# Side-chain substitutions in a nanobody directed at a Bradyrhizobium multiubiquitin domain-containing protein

The site posed a mixed chemical problem. A short helix carrying acidic, amide and aliphatic side chains lay beside strands with exposed backbone groups, so a binder had to accommodate negative charge, nonpolar surface and hydrogen-bonding partners within a small area. The target was a multiubiquitin domain-containing protein from Bradyrhizobium, possibly a single domain of it, and the binder was a nanobody.

Target sequence: MANDKEKEVKIVVNGTEHPVAKGTLTFDELTQIAFPGHPTDPNIVFSVTYDKAAQKPDHGSLLPGQEVEVKNHTVFDVTQTNRS

Starting nanobody sequence: QVQLVESGGGLVQAGGSLRLSCAASGFTSSIRTMRWYRQAPGKEREWVAAILRHVIEDYYADSVKGRFTISRDNAKNTVYLQMNSLKPEDTAVYYCNVEVSLRGGGTEDYWGQGTQVTVSA

A model of the two together, with the target as the first chain:
């Protein structure tokens, strides 16, 4: 469909730039980007924090089921924690 | 009333191919992410592949990389999983999952009922 060519912005995920469409990204999309093998272990817990987002407040934590509006240079830190 | 219906499963010999489809209906909201999961007997459901509307690259579990290809046809609201070089360990019920944006913010996931894939030695 023609709408797949939306305007791109560059975000930073764990220090690496990623071109994405302008708009919002979800918790699940960000964990997919940060960990492209996307672990299947149910003991993996993800944490997502952001800064310089295109919303107020422009920083914080992103929880499952939530989304954040991005712009050029929006920064994400995505971590995974294995329960032991 | 979003509905997801998987099809294309069946019995196939090792080395064979199948193409799964997931037809979405009742969508009034933008579909953000389409994923395939699978669940073998006695195991937990595992992620297989993802196609994100807003990211150019597609994503695959390591166990299927190079053998499976996810794609979509937005005109038909359908996501596909082309499975080549099938192995007995690919035997599972395959589930389609979509994430949509909700009016007023946030997201919601929808799941299909699944389609059985059986790969014989």
């Amino acid at each position: 469909m023609a709408n797949d060519k939306e305007k791109e912005v560059k975000i930073v995920v764990n220090g690496t730039e990623h071109p994405v469409a302008k708009g919002t990204l979800t918790f699940d999309e960000l964990t997919q980007i940060a960990f492209p093998g996307h672990p299947t272990d149910p003991n993996i817990v993800f944490s997502v924090t952001y800064d310089k987002a295109a919303q107020k407040p422009d920083h914080g934590s992103l929880l499952p089921g939530q989304e954040v509006e991005v712009k050029n240079h929006t920064v994400f830190d995505v971590t995974q924690t294995n329960r032991s | 009333q979003v509905q997801l219906v998987e099809s294309g499963g069946g019995l196939v010999q090792a080395g064979g191919s199948l193409r799964l489809s997931c037809a979405a209906s009742g969508f009034t909201s933008s579909i953000r992410t389409m994923r395939w999961y699978r669940q073998a007997p006695g195991k937990e459901r595992e992620w297989v592949a993802a196609i994100l509307r807003h990211v150019i690259e597609d994503y695959y579990a390591d166990s299927v990389k190079g053998r499976f290809t996810i794609s979509r046809d937005n005109a038909k609201n359908t996501v596909y999983l082309q499975m080549n070089s099938l192995k007995p360990e690919d035997t599972a019920v395959y589930y389609c999952n979509v994430e949509v944006s909700l009016r007023g913010g946030g997201t919601e996931d929808y799941w299909g009922q699944g389609t059985q894939v059986t790969v014989s030695a």

All structures and binding effects described here were computed, and would need confirmation by experiment. Numbering is sequential along each chain. Each trial modified the best design so far, called the reference, and was compared with it. Substitutions always refer to the binder.

## 1. Thr107→Tyr

With Thr107→Tyr in CDR3, binding was predicted to hold. Threonine had rested against target Thr26 and formed a backbone hydrogen bond with target Gly65. Tyrosine touched both residues but lacked that bond. Elsewhere, binder Arg35 gained a salt bridge to target Asp28, while binder Glu99 lost its hydrogen bond to target Thr26. These changes may have offset one another, and the starting design remained the reference.

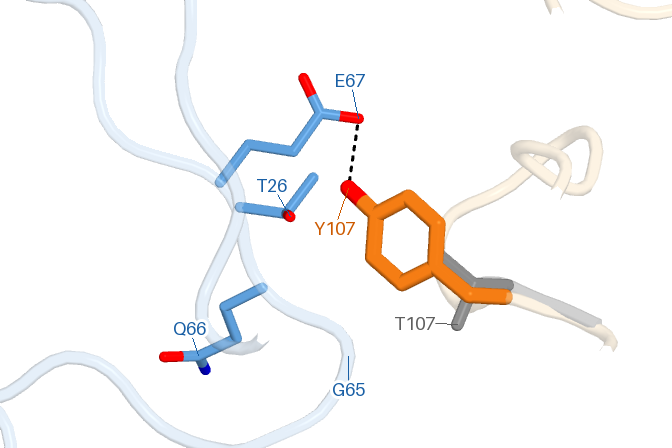
Thr107→Tyr near target Thr26 and Gly65, with the old binder overlaid on the new pose, the old side chain gray, the new one orange and target residues blue. Here and below, any dashes link polar atoms that lie close in one sampled model; a bond that most other predictions lack is treated as absent in the text.

## 2. Arg35→Phe + Val55→Phe

When the binder took on Arg35→Phe + Val55→Phe, its predicted engagement was severely impaired. Arg35 in CDR1 had hydrogen-bonded to target Gln32 and the backbone of target Asp28, and Val55 in CDR2 had lain against target Val20 and Ile33. The variant could not be placed reliably and was discarded. Lost hydrogen bonds or crowding by either ring could have been responsible.

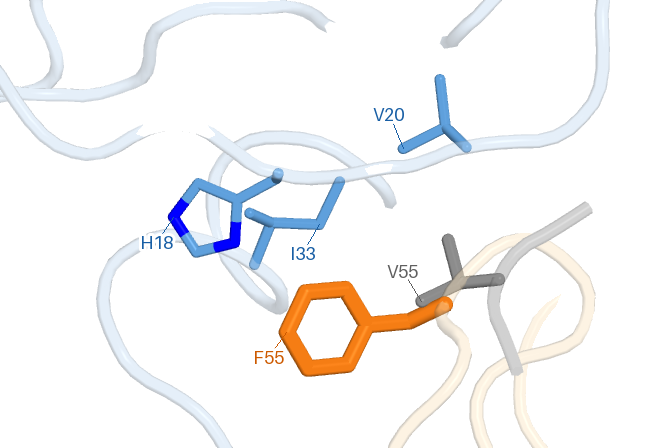
Val55→Phe beside target His18, Val20 and Ile33.

## 3. His54→Asn

For the His54→Asn variant, expected binding was on par with the reference. This CDR2 position kept its backbone hydrogen bond to target Ala21, an interaction that needs no particular side chain. Asparagine added a bond to the backbone of target Thr24, but small gains and losses across the interface brought no net advantage. Histidine was retained.

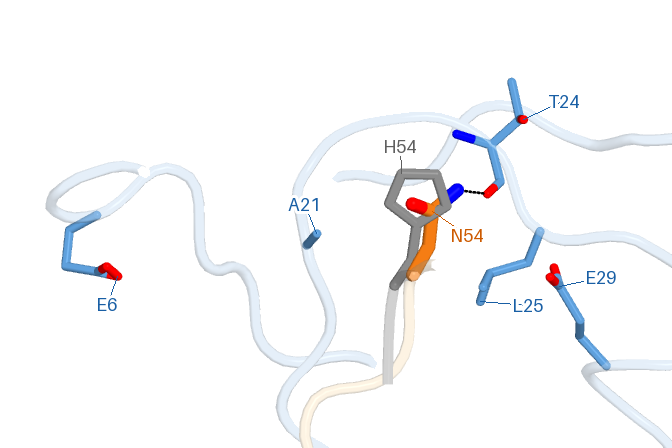
His54→Asn with target Ala21, Thr24 and Leu25.

## 4. Arg35→Ser + Val55→Ala

The predicted consequence of Arg35→Ser + Val55→Ala was greatly weakened binding. No dependable pose emerged, and the pair was rejected. Serine was probably too short to replace arginine's hydrogen bonds, and alanine would cover less of target Val20 and Ile33. Both enlarging the nonpolar surface and shrinking these side chains had thus fared poorly, although neither position was tested alone.

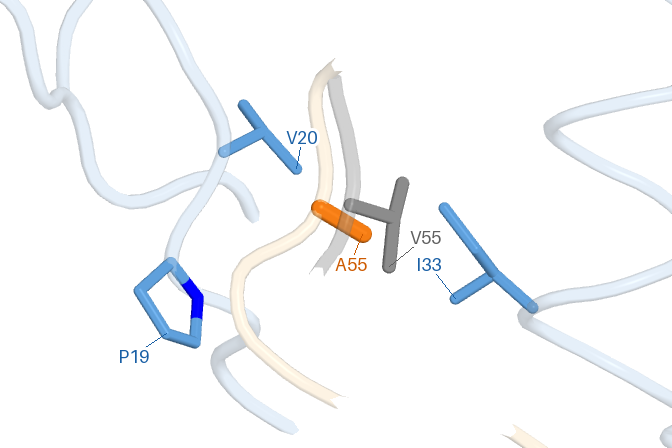
Val55→Ala beside target Pro19, Val20 and Ile33.

## 5. Tyr59→Val

Modelled binding of the Tyr59→Val variant showed a loss relative to the reference. The CDR2 tyrosine had spanned target Gln32, Ile33 and Pro36. A short, branched valine presumably could not cover this surface, though the variant's placement was too uncertain to show its contacts. Tyrosine stayed.

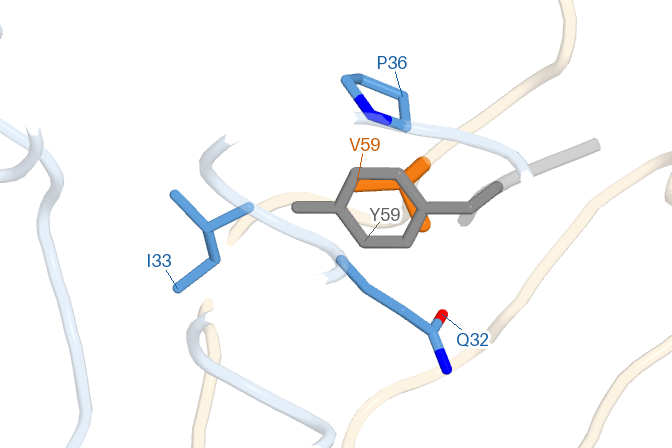
Tyr59→Val facing target Gln32, Ile33 and Pro36.

## 6. Gly106→Ser

The predicted affinity of the Gly106→Ser variant was similar to that of the reference. Glycine in CDR3 had only grazed target Gly65 and Glu67, and serine merely brushed Gly65. Binder Ser101 gained a hydrogen bond to target Glu67, while binder Arg32 lost its packing against target Glu29. This peripheral position seemed to tolerate a small side chain, but the substitution was not kept.

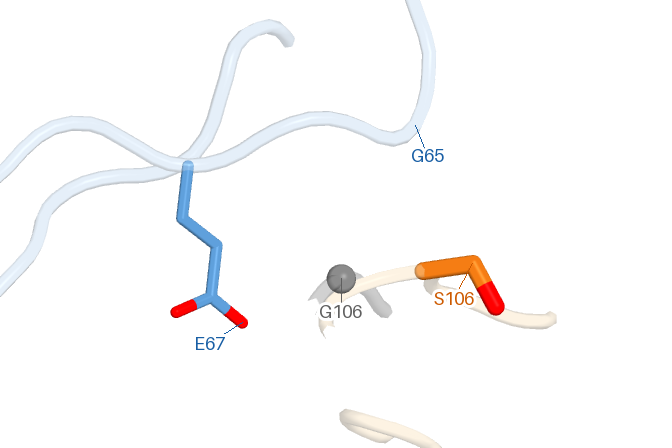
Gly106→Ser near target Gly65 and Glu67.

## 7. Thr107→Ile

With Thr107→Ile, binding was computed to stay about level. Isoleucine, β-branched like threonine, preserved the contact with target Thr26 and the backbone bond to target Gly65, and also leaned against Gly65. The threonine hydroxyl therefore appeared dispensable. The reference was unchanged.

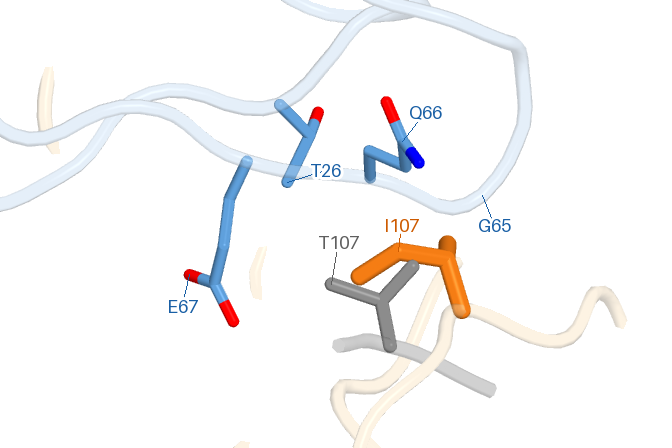
Thr107→Ile beside target Thr26, Gly65, Gln66 and Glu67.

## 8. Thr33→Asn + Ile56→Asn

Once the binder carried Thr33→Asn + Ile56→Asn, its modelled engagement was badly impaired. Thr33 in CDR1 had hydrogen-bonded to target Glu29, whereas Ile56 in CDR2 had scarcely reached target Glu8. Altered hydrogen-bond geometry or lost nonpolar surface might have explained the decline, but no credible pose was available to distinguish them. Neither substitution was carried forward.

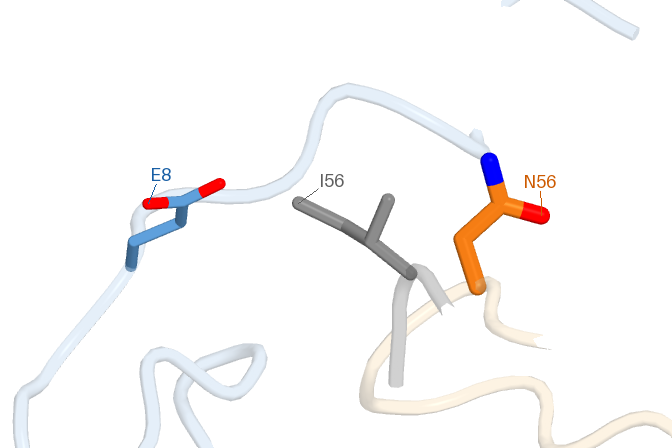
Ile56→Asn near target Glu8, with the variant overlaid on the earlier design's pose.

## 9. Tyr59→Asn

For the Tyr59→Asn variant, binding was expected to be weaker than the reference's. Asparagine made no persistent contact where tyrosine had covered target Gln32, Ile33 and Pro36, and binder Ala50 also lost touch with target Gln32. A new salt bridge from binder Arg35 to target Asp28 did not compensate. Together with the valine result, this suggested a need for the ring's reach, and tyrosine was again retained.

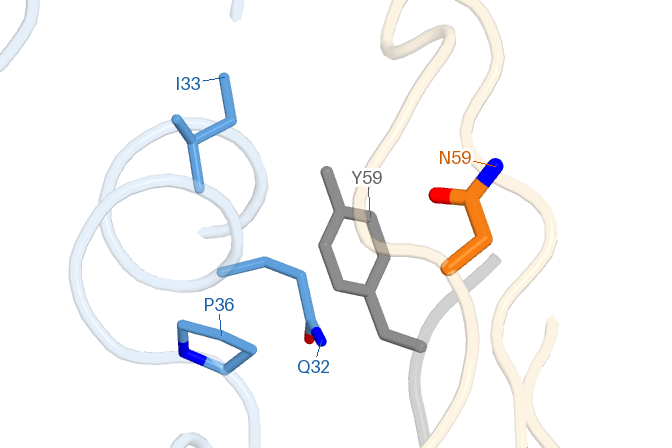
Tyr59→Asn facing target Gln32, Ile33 and Pro36.

## 10. Ala50→Arg

The computed consequence of Ala50→Arg was much weaker binding. The CDR2 alanine had sat directly against target Gln32, probably leaving little room for a long, charged side chain. The variant had no well-defined pose and was dropped. An acidic site evidently did not guarantee a benefit from added positive charge.

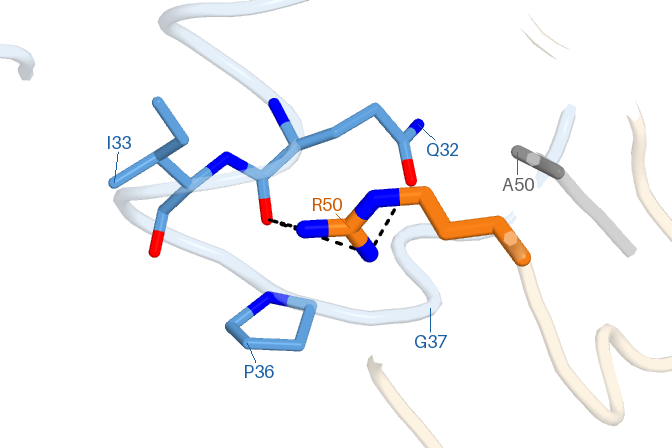
Ala50→Arg with target Gln32, Ile33, Pro36 and Gly37.

## 11. Leu52→Ile + His54→Leu

Binding was examined for Leu52→Ile + His54→Leu, both in CDR2, and the prediction was a gain over the reference. Leu52 had touched only target Glu29, while isoleucine also reached target Gln32 and Ile33. Leu54 kept the backbone bond to target Ala21 and added packing along the target from Ala21 to Leu25. Broader nonpolar contact plausibly explained the gain, which could not be assigned to either substitution alone. This variant became the reference.

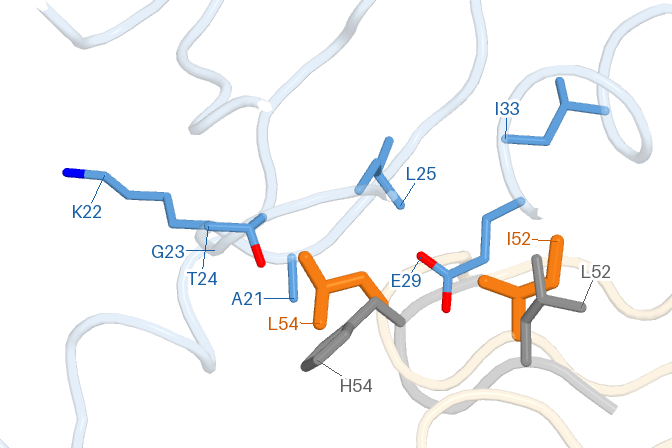
Leu52→Ile + His54→Leu with target Ala21 to Leu25, Glu29 and Ile33.

## 12. Leu54→Val

The Leu54→Val variant had lower predicted affinity than the reference. The backbone bond to target Ala21 survived, but packing along the target's Ala21 to Leu25 stretch shrank to Leu25 alone. Hydrophobicity was apparently insufficient without adequate side-chain length. Leucine stayed.

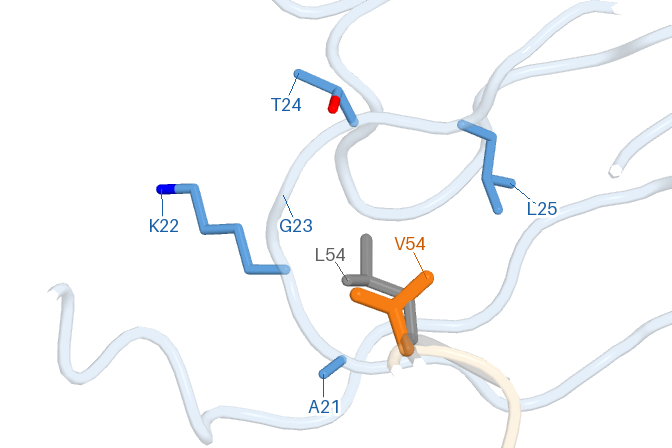
Leu54→Val along target Ala21, Lys22, Gly23, Thr24 and Leu25.

## 13. Ile56→Leu

With Ile56→Leu, binding was predicted to improve. In the reference, Ile56 by now rested on target Glu8 and Pro19 and shared a backbone hydrogen bond with Pro19. Leucine preserved these contacts and extended to target Val20, while neighbouring binder Glu57 gained a hydrogen bond to target His18 and contact with Pro19. Moving the branch point outward may have seated CDR2 more closely along the strand. The substitution was adopted.

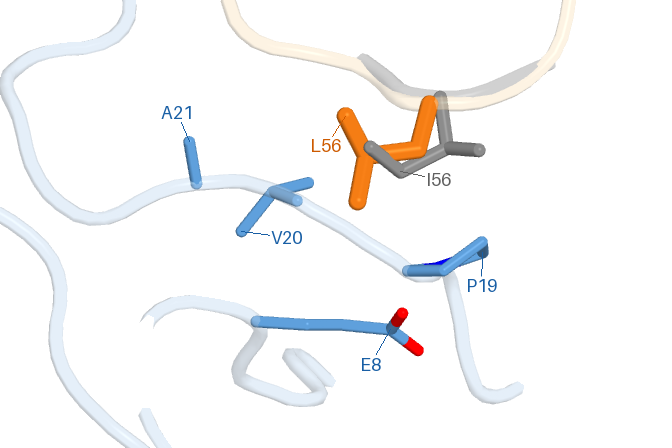
Ile56→Leu against target Glu8, Pro19, Val20 and Ala21.

## 14. Leu54→Phe + Glu99→Arg

When the binder took on Leu54→Phe + Glu99→Arg, its modelled engagement was enhanced. Glu99 in CDR3 had hydrogen-bonded to target Thr26, but held a negative charge close to target Asp28 and Glu29. Arginine instead lay against Asp28, formed a salt bridge with it and hydrogen-bonded to target His38. Binder Arg35 also paired with Asp28.

Phe54 kept its bond and packing with target Ala21 and touched target Asn3, but gave up target Lys22 to Leu25. Exchanging repulsion for attraction was a plausible source of the gain, although this trial did not separate the substitutions. Both were carried forward.

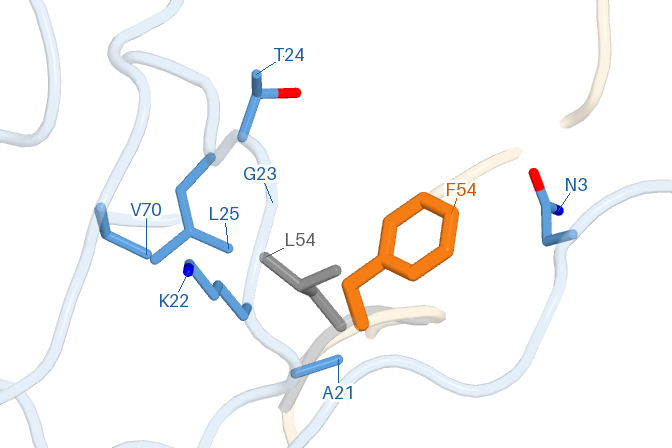
Leu54→Phe with target Asn3 and Ala21 to Leu25.

## 15. Thr107→Tyr

For the Thr107→Tyr variant of this reference, we expected stronger binding from the computation. Thr107 no longer had any lasting contact with the target. Tyrosine hydrogen-bonded to the backbone of target Asp28 and lay against target Asp28, Pro64 and Gly65. The same substitution had been neutral in trial 1, where it traded away a backbone bond. Here it seemed to add contacts without sacrificing any, and it entered the reference.

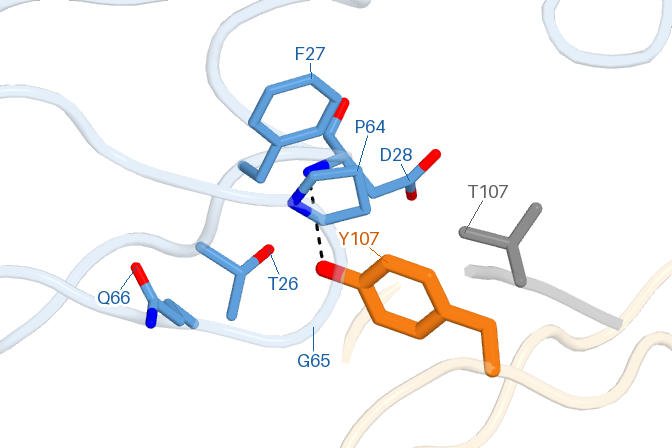
Thr107→Tyr with target Asp28, Pro64 and Gly65.

## 16. Arg32→Gln

The predicted consequence of Arg32→Gln was preserved binding. The CDR1 arginine had formed a salt bridge with target Glu29, bonded to the backbone of target Thr24 and touched target Thr26. Glutamine instead rested on Glu29 and hydrogen-bonded to the target's Gln32. The pose shifted, and binder Arg35 lost its salt bridge to target Asp28, but new hydrogen bonds from binder Thr33 to target Gln32 and from Arg35 to the backbone of target Pro36 may have compensated. Arginine was retained.

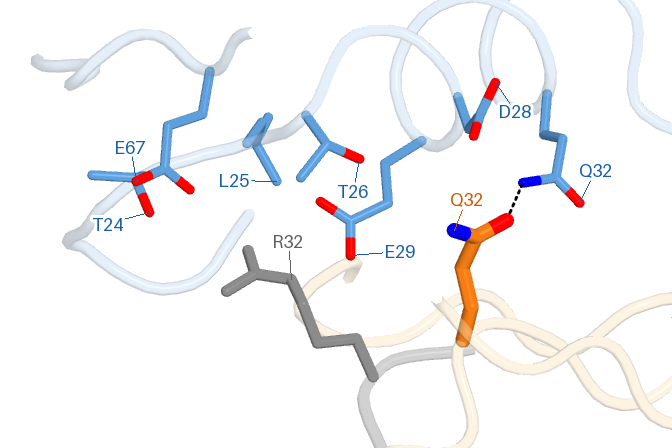
Arg32→Gln in the binder with target Thr24, Thr26, Glu29 and Gln32.

## 17. Tyr59→Leu + Gly106→Asn

Modelled binding of the Tyr59→Leu + Gly106→Asn variant showed a large loss. Leu59 touched target Pro36 in place of Ile33, and Asn106 lacked even glycine's marginal contact with target Pro64 and Gly65. The binder moved, losing the contacts of its Arg32 with target Thr24 and Thr26 and the salt bridge of its Arg35 with target Asp28. Earlier results at position 59 cast suspicion on leucine, but asparagine could have contributed. The pair was rejected.

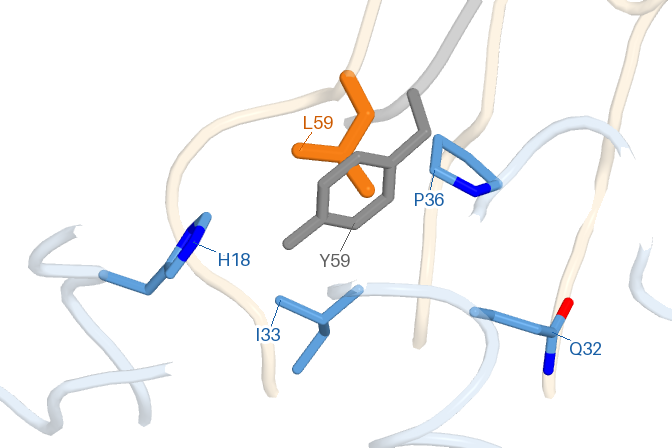
Tyr59→Leu with target His18, Gln32, Ile33 and Pro36.

## 18. Phe54→Leu

The Phe54→Leu variant was similar to the reference in predicted affinity. The backbone bond to target Ala21 persisted, while packing moved from Ala21 to target Gly23. Since the two residues were interchangeable in this background, the gain in trial 14 probably came mainly from Glu99→Arg. Phenylalanine stayed.

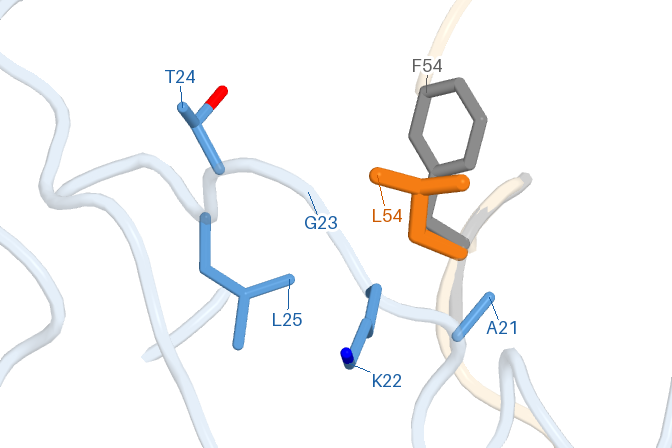
Phe54→Leu along target Ala21, Lys22, Gly23, Thr24 and Leu25.

## 19. Ile52→Val + Leu56→Phe

With Ile52→Val + Leu56→Phe, binding was computed to hold. Val52 kept contact with target Glu29 but no longer reached target Gln32. Phe56 preserved leucine's interactions and extended to target Ala21, and binder Phe54 picked up target Glu6. The effects may have cancelled, or each may have been small. The reference was unchanged.

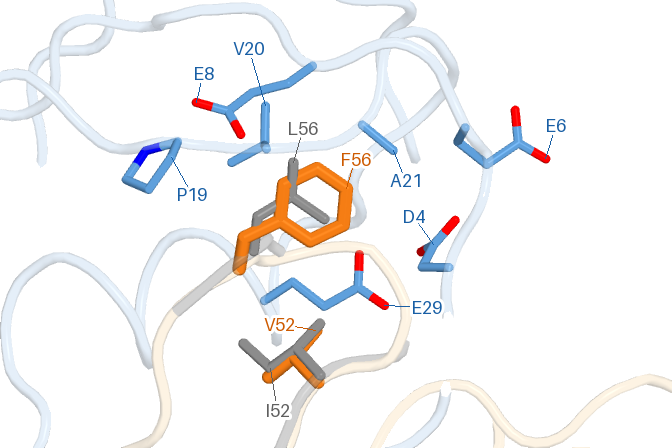
Ile52→Val + Leu56→Phe with target Glu8, Pro19, Val20, Ala21 and Glu29.

## Final design and requirements of the site

The best design was the one reached in trial 15, carrying Leu52→Ile + His54→Phe + Ile56→Leu + Glu99→Arg + Thr107→Tyr. It was predicted to bind far better than the starting nanobody, with a confidently modelled interface.

Final nanobody sequence: QVQLVESGGGLVQAGGSLRLSCAASGFTSSIRTMRWYRQAPGKEREWVAAIIRFVLEDYYADSVKGRFTISRDNAKNTVYLQMNSLKPEDTAVYYCNVRVSLRGGGYEDYWGQGTQVTVSA

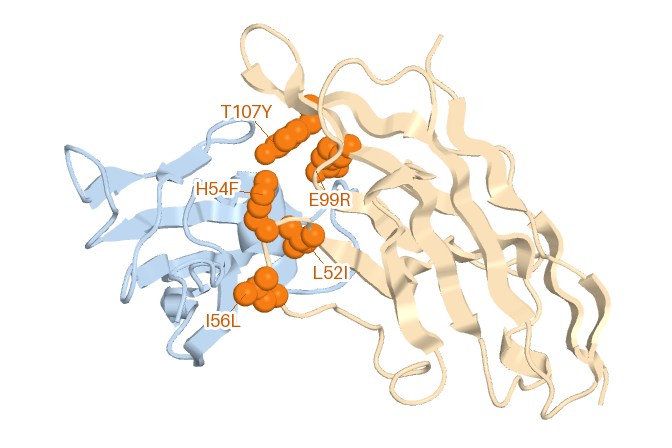
The final complex, with the target pale blue, the binder pale orange and the side chains that differ from the start shown as orange spheres.

Along the target's strands, the predictions favored a nonpolar CDR2 surface supported by backbone hydrogen bonds to target Pro19 and Ala21. This meant leucine or phenylalanine at binder position 54 and leucine, or possibly phenylalanine, at 56. Against the target's helix, the favored binder kept a small Ala50, a branched aliphatic residue at 52, Val55 and the aromatic Tyr59.

Around target Asp28, the predictions favored binder Arg35 and Arg99, with Tyr107 helping once the other substitutions were in place. Binder Arg32 paired with target Glu29, though glutamine served about as well. They disfavored arginine at binder position 50, smaller residues at 59, valine at 54 and, probably, an acidic residue at 99. Replacing binder Arg35 with Val55, or Thr33 with Ile56, in the combinations tried was also strongly disfavored, although the individual roles of those residues remained unresolved.